# Minibinder variants against Pathogenicity locus

Target, Pathogenicity locus: MRIPGVGKSIAHDLMNIGYHSVDDLKGEDPEEMYSKLCVFQGGHVDRCVLYVFRCAVYFSENEVHDPELLKWWNWKD

Starting binder: MSEEEKKKRIKELKKKLKKELKEARKEGLPKAAEYAIMILNLLNLPGLSPDDKIELAENIEEEVEEEIQEHQQHQ

The predicted pose of the binder on its target:
Amino acid sequence: MRIPGVGKSIAHDLMNIGYHSVDDLKGEDPEEMYSKLCVFQGGHVDRCVLYVFRCAVYFSENEVHDPELLKWWNWKD
Amino acid sequence: MSEEEKKKRIKELKKKLKKELKEARKEGLPKAAEYAIMILNLLNLPGLSPDDKIELAENIEEEVEEEIQEHQQHQ
Repeated sequence: MRIPGVGKSIAHDLMNIGYHSVDDLKGEDPEEMYSKLCVFQGGHVDRCVLYVFRCAVYFSENEVHDPELLKWWNWKD
Repeated sequence: MSEEEKKKRIKELKKKLKKELKEARKEGLPKAAEYAIMILNLLNLPGLSPDDKIELAENIEEEVEEEIQEHQQHQ
């Protein structure tokens, strides 16, 4: 996967919760993905991973991207 | 990259970002300062692998460095 902000560890996290390709992310809810990961890991995961998931879903749902929205840290609430 | 090299890279990133934070505050660049703080916190997080720390931190650091350099070039 070549998703902004997704390295080896986060890519494995995505695969562990059921997402094996960019297309698998289309239409998904980042909050639900984050909750699944917390359950899978048995505890709290740093909130920056939620921001990465928001960016990843945006990336998957669009063919043309706003460069600012490819910056995972801009998805901070 | 070896575990030793990752550890060294993280130390180098911390040193660089501390310098950039000071420069951003001095130059009145609150966005760059916020990003530098975010990276410094990121590099200390438990539960993120060294690989993920480095990749996520470098993405933000590039933005911080570019903002500082562009500001200095227009001074």

All structures here are computed, and outcomes reflect predicted interface quality rather than measured affinity.

## E55K and I60N

On binder helix 3, Glu55 hydrogen-bonds to the backbone of target Gly7, and Ile60 rests against target Trp72 and Trp73. With both changed, predicted affinity decreases sharply. The model cannot place the mutant reliably; reversing a charge and making a hydrophobic contact polar could both contribute. The starting design remains the baseline.

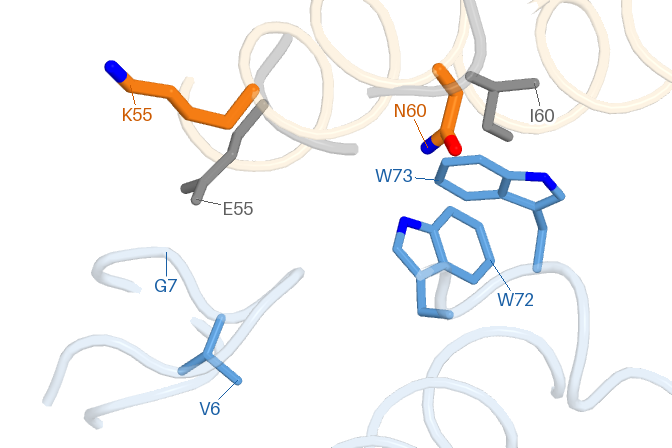
E55K and I60N overlaid on the earlier pose near target Gly7, Trp72 and Trp73, with old side chains gray, new ones orange and target residues blue. Here and below, any dashes link polar atoms that lie close in one sampled model; a bond that most other predictions lack is treated as absent in the text.

## S49T and N59E

Loop residue Ser49 grazes target Ser9, while Asn59 on helix 3 brushes target Gly5, Trp72 and Trp73. Predicted affinity is essentially unchanged, so the baseline stays. Thr49 remains peripheral. Glu59 meets Trp73 and hydrogen-bonds to the Gly5 backbone, gains perhaps offset by the cost of desolvating a charge.

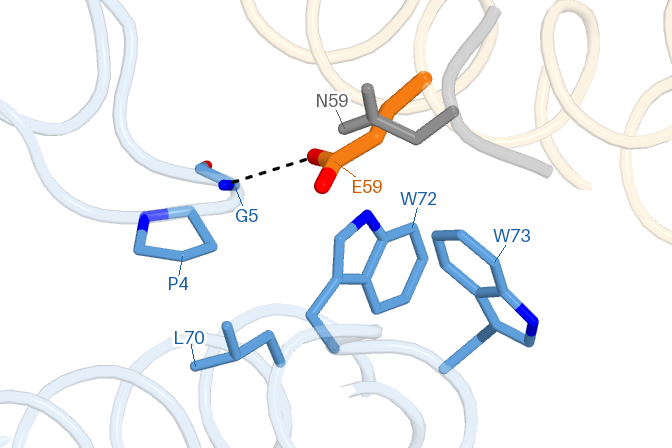
N59E beside target Gly5, Trp72 and Trp73.

## Y35A and D52H

Tyr35 on helix 2 lies against target Trp73, and Asp52 on helix 3 hydrogen-bonds to target Ser9. By the model, this mutant is far more likely to bind, and it becomes the baseline.

Ala35 still touches Trp73, while His52 contacts target Ser9 and Ile10 and hydrogen-bonds to Asp13. Binder Met38 gains target Tyr51 and Trp72, and binder Leu42 gains target Cys48, although binder Glu63 loses its salt bridge to target Lys71. Replacing an acid near Asp13 with a hydrogen-bond donor plausibly helps, but neither change is tested alone.

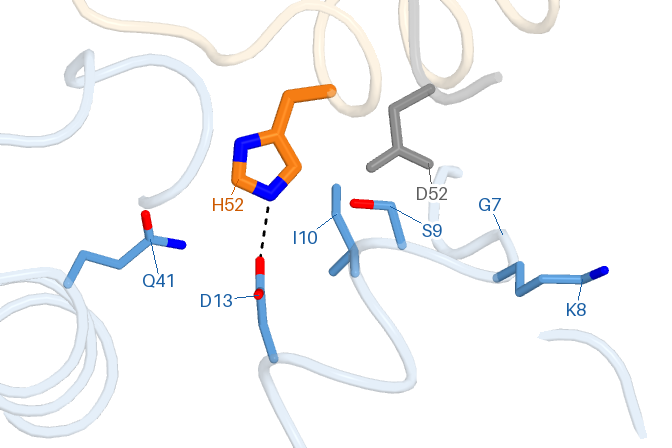
D52H among target Ser9, Ile10 and Asp13.

## L45S and A57G

Neither Leu45 in the loop nor Ala57 on helix 3 steadily touches the target in the baseline. Predicted affinity increases, and both changes carry forward. Ser45 hydrogen-bonds to target Asp46, and binder Glu55 adds a bond to target Ser9. Gly57 makes no lasting contact, so pairing a hydroxyl with an acid seems the likelier explanation.

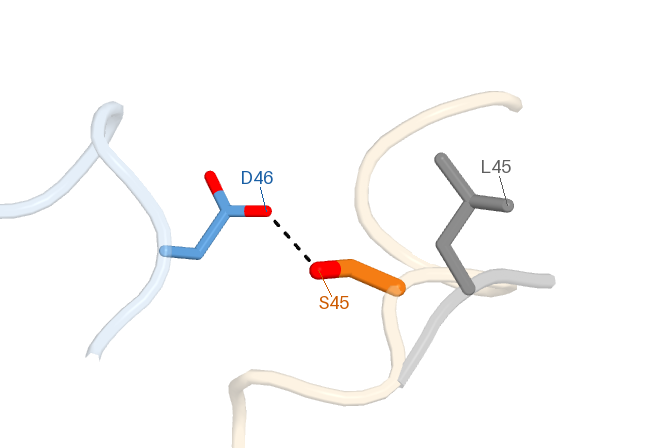
L45S next to target Asp46.

## L48Y and L56A

Leu48 in the loop sits against target Asp46 and Cys48, and Leu56 on helix 3 against target Trp72. The model finds this mutant much less likely to bind and gives it no dependable placement. Tyrosine may crowd the loop, while alanine may leave a gap beside the tryptophan.

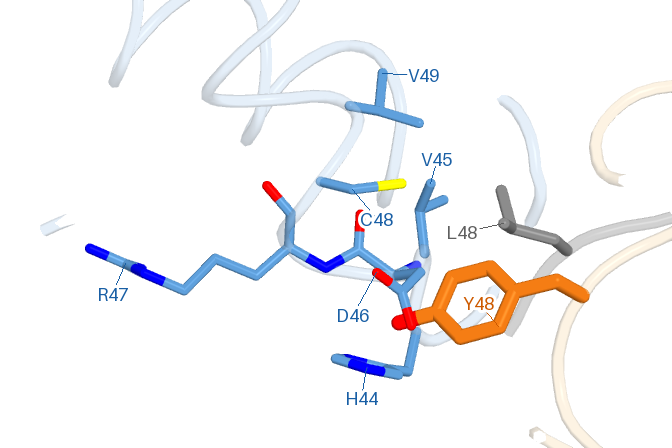
L48Y overlaid on the earlier pose near target Asp46 and Cys48.

## G47S and I60N

Loop residue Gly47 shares a backbone hydrogen bond with target Asp46, and Ile60 covers target Trp72 and Trp73. A large decrease in predicted affinity follows. Ser47 keeps that bond, adds another and reaches target His44 and Val45. Asn60 still meets both tryptophans, but binder Asn59 loses its bond to Trp72. Both mutants containing I60N fare badly, suggesting that these rings prefer a nonpolar partner there.

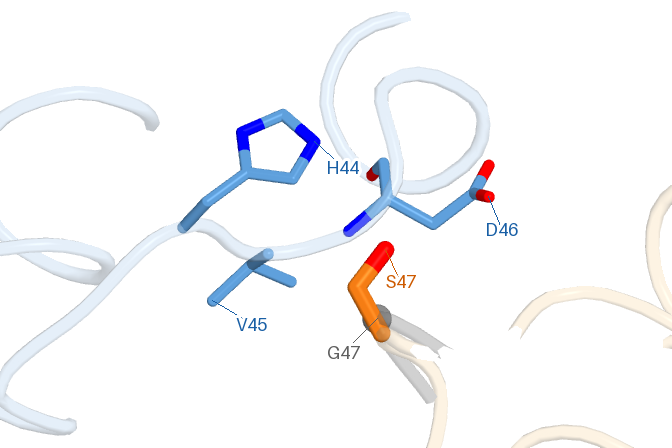
G47S alongside target His44, Val45 and Asp46.

## A35I, M38Y and L48R

On helix 2, Ala35 skims target Trp73 and Met38 contacts target Tyr51, Trp72, Trp73 and Lys76; Leu48 adjoins target Asp46 and Cys48. Predicted affinity decreases steeply. Ile35 reaches Trp73, but Tyr38 retains only Trp72 and Lys76, and Arg48 merely grazes target His44. Binder Ser45 and Gly47 lose their bonds to Asp46. The added bulk may unseat the loop, though no single change can be blamed.

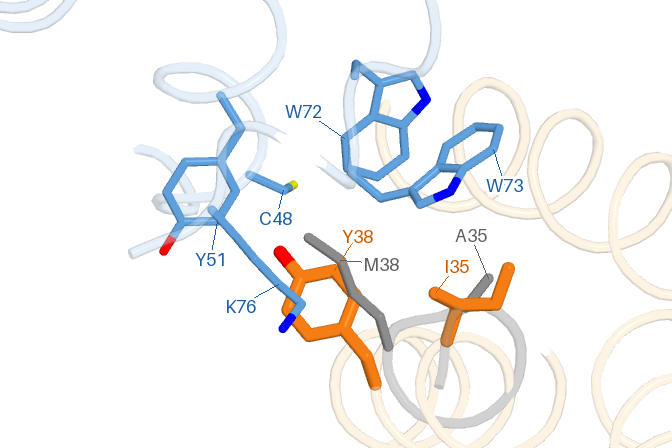
M38Y and A35I near target Tyr51, Trp72, Trp73 and Lys76.

## H52F and E55Y

His52 hydrogen-bonds to target Asp13, and Glu55 to the target backbone from Gly7 through Ile10. This mutant is far less likely to bind, by the model. The binder docks differently, with Phe52 on target Leu37 and Tyr55 on target Asn16, probably because the new rings cannot reproduce the polar contacts that position helix 3.

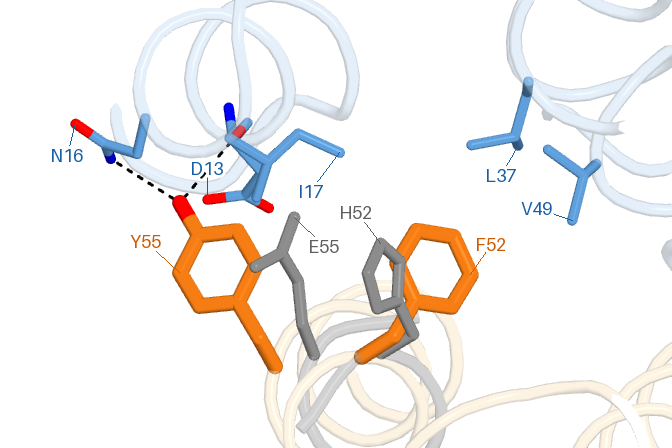
E55Y and H52F near target Asn16 and Leu37, with the old binder overlaid on the new pose.

## E63A

Glu63 on helix 3 leans on target Trp73. Predicted affinity increases, making this mutant the baseline. Ala63 keeps the contact. With the salt bridge to target Lys71 already gone, a methyl group likely suits the indole ring better than an unpaired charge.

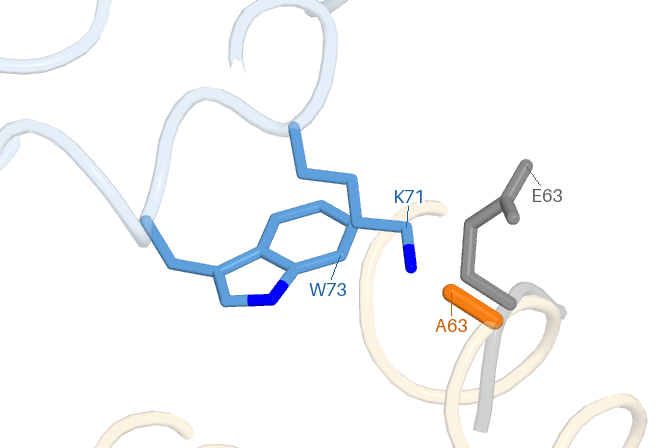
E63A beside target Lys71 and Trp73.

## E55M and N59L

Glu55 holds the target backbone from Gly7 through Ile10, and Asn59 hydrogen-bonds to target Trp72. The pair of changes greatly decreases predicted affinity, and no convincing complex emerges. Presumably neither hydrophobic replacement can sustain those bonds.

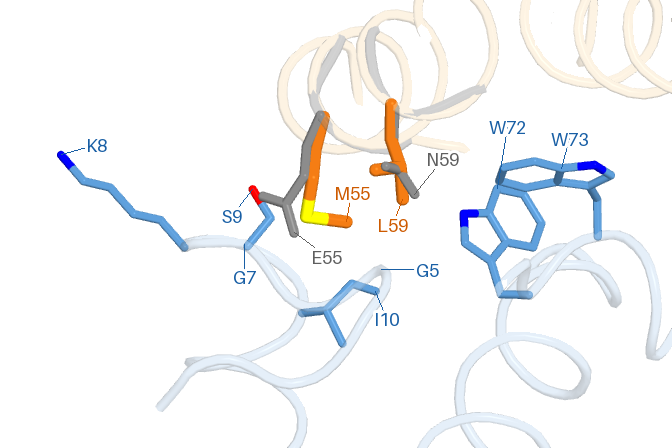
E55M and N59L overlaid on the earlier pose near target Gly7 through Ile10 and Trp72.

## E55Q and L56V

Glu55 bonds to target Ser9 and the surrounding backbone, while Leu56 touches target Trp72. The model rates this mutant less likely to bind. In an altered pose, Gln55 makes only a backbone hydrogen bond with Ser9, and Val56 meets target Val49. Glutamine has nearly glutamate's shape, so charge may matter, although shortening Leu56 confounds the comparison.

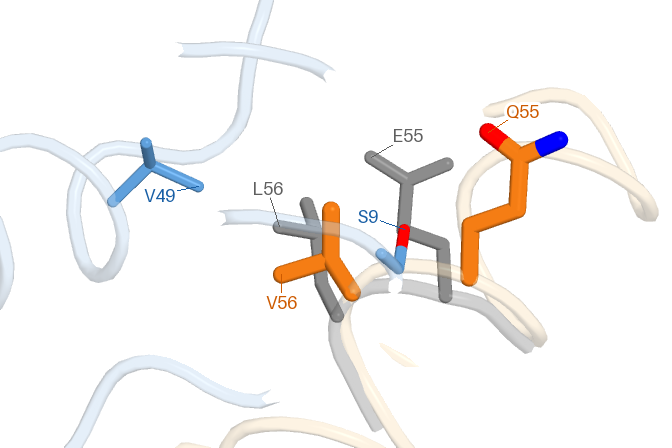
E55Q and L56V near target Ser9 and Val49, with the old binder overlaid on the new pose.

## K31R, S45T and H52F

Lys31 on helix 2 forms a salt bridge with target Glu68; Ser45 and His52 hydrogen-bond to target Asp46 and Asp13, respectively. Predicted affinity decreases markedly, and the binder's position becomes uncertain. The first two changes are conservative, so suspicion falls on Phe52, whose ring cannot hydrogen-bond to Asp13.

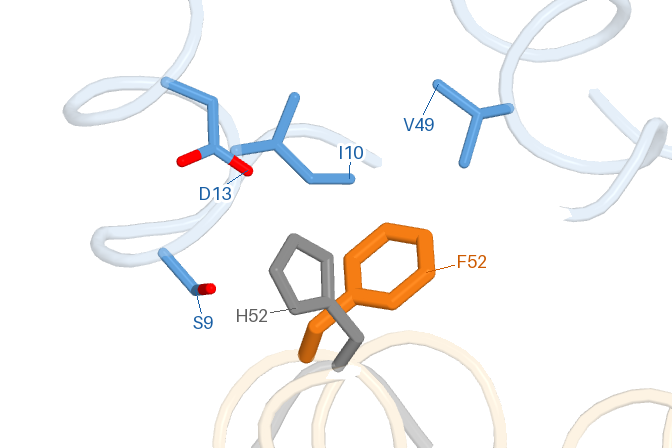
H52F with target Ser9, Ile10 and Asp13.

## E55W

Glu55, nestled against target Gly7 and Ser9 and bonded to the backbone there, now changes alone. By the model, binding is much less likely, with no trustworthy pose. This isolates position 55: a carboxylate probably caps the exposed backbone NH groups at the start of the target helix, which a bulky indole cannot do.

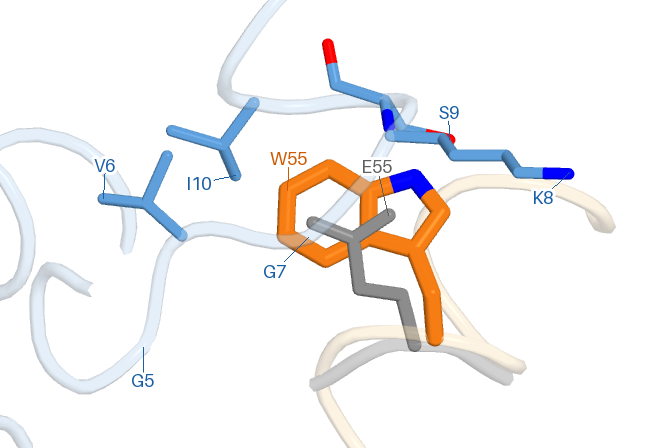
E55W overlaid on the earlier pose near target Gly5 through Ile10.

## K31R and S45M

Lys31 pairs with target Glu68, and Ser45 with target Asp46. Predicted affinity decreases. Arg31 preserves the salt bridge but approaches positively charged target Lys71, while Met45 finds no steady partner. Binder Met38, Leu42 and His52 also shed contacts, despite gains at Ala35 and Leu56. Repulsion, the missing hydroxyl or both could be responsible.

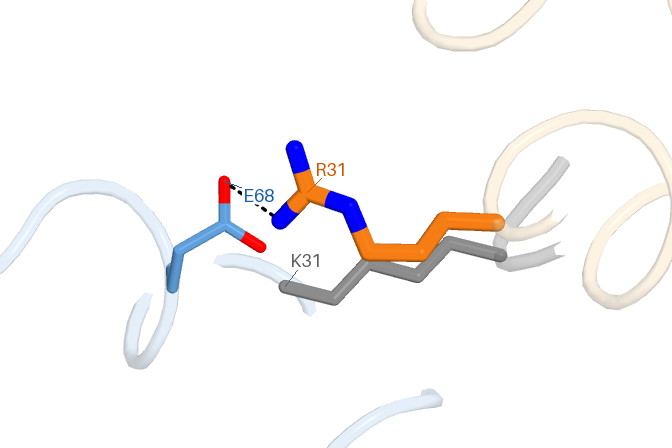
K31R beside target Glu68.

## M38I, L48V and I60V

Met38 touches target Tyr51, Trp73 and Lys76; Leu48 touches target Asp46 and Cys48; Ile60 touches target Trp72 and Trp73. The mutant is more likely to bind, by the model, and becomes the baseline.

Ile38 keeps only Lys76 and Val48 only Asp46, while Val60 retains both tryptophans. Binder Ala35 and Ile39 gain Trp73 and Trp72, respectively, binder Leu42 trades Trp72 for Asp46, and binder Ser45 and Gly47 lose their bonds to Asp46. Compact branched side chains may settle better, but the contacts do not clearly explain the gain.

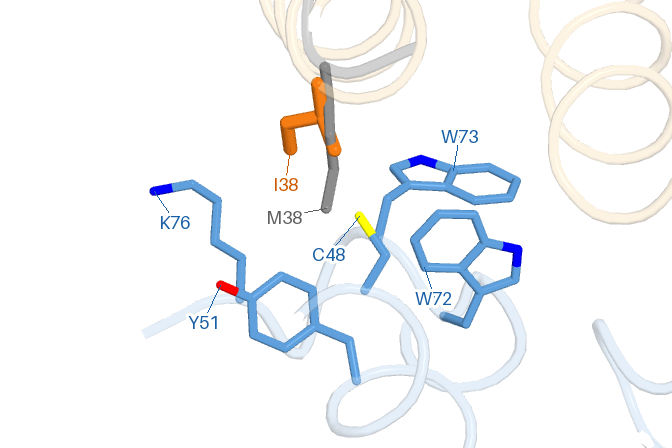
M38I near target Tyr51, Trp73 and Lys76.

## L42V and N59D

Leu42 on helix 2 spans target Asp46 and Cys48, and Asn59 hydrogen-bonds to target Trp72. A decrease in predicted affinity leaves the baseline in place. Asp59 keeps the bond, but Val42 reaches only Cys48, and binder Leu56 loses target Val52. Valine may be too short, though the new charge could also contribute.

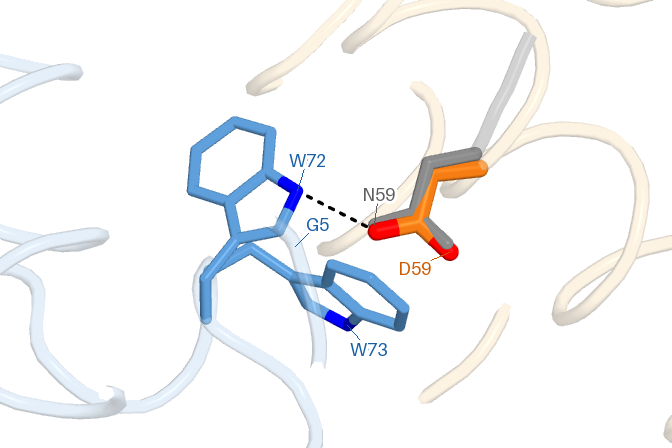
N59D beside target Gly5, Trp72 and Trp73.

## What the predictions favor

The best design carries Y35A, M38I, L45S, L48V, D52H, A57G, I60V and E63A, and its predicted affinity is far above that of the start.

Final binder: MSEEEKKKRIKELKKKLKKELKEARKEGLPKAAEAAIIILNLLNSPGVSPDHKIELGENVEEAVEEEIQEHQQHQ

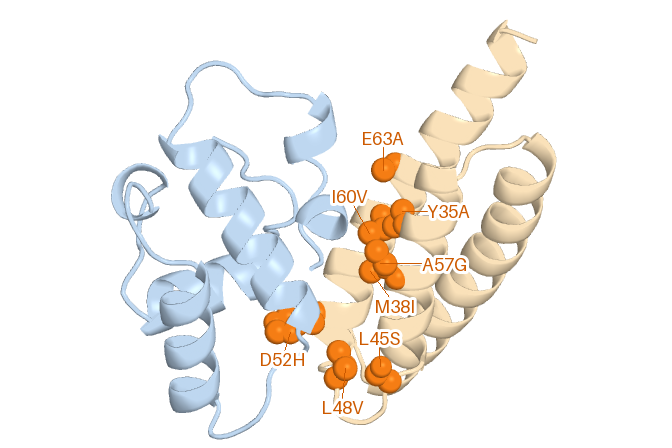
The final complex, with the target pale blue, the binder pale orange and side chains that differ from the start as orange spheres.

The predictions most clearly favor glutamate at binder position 55, bonded to the target backbone from Gly7 through Ile10. With support only from combined changes, they also favor histidine at 52 for target Asp13 and a small hydroxyl at 45, although its hydrogen bond does not persist. Binder Asn59 supplies a bond to target Trp72.

Around target Trp72 and Trp73, the model prefers aliphatic binder residues: Ala35, Ile39, Leu56, Val60 and Ala63. Binder Leu42 and Val48 extend that surface toward target Asp46 and Cys48, and binder Ile38 toward target Lys76. The predictions argue against replacing Glu55 or leaving an unpaired acid at 63 and, more tentatively, against phenylalanine at 52, asparagine at 60, bulky residues at 48 and shorter ones at 42 or 56.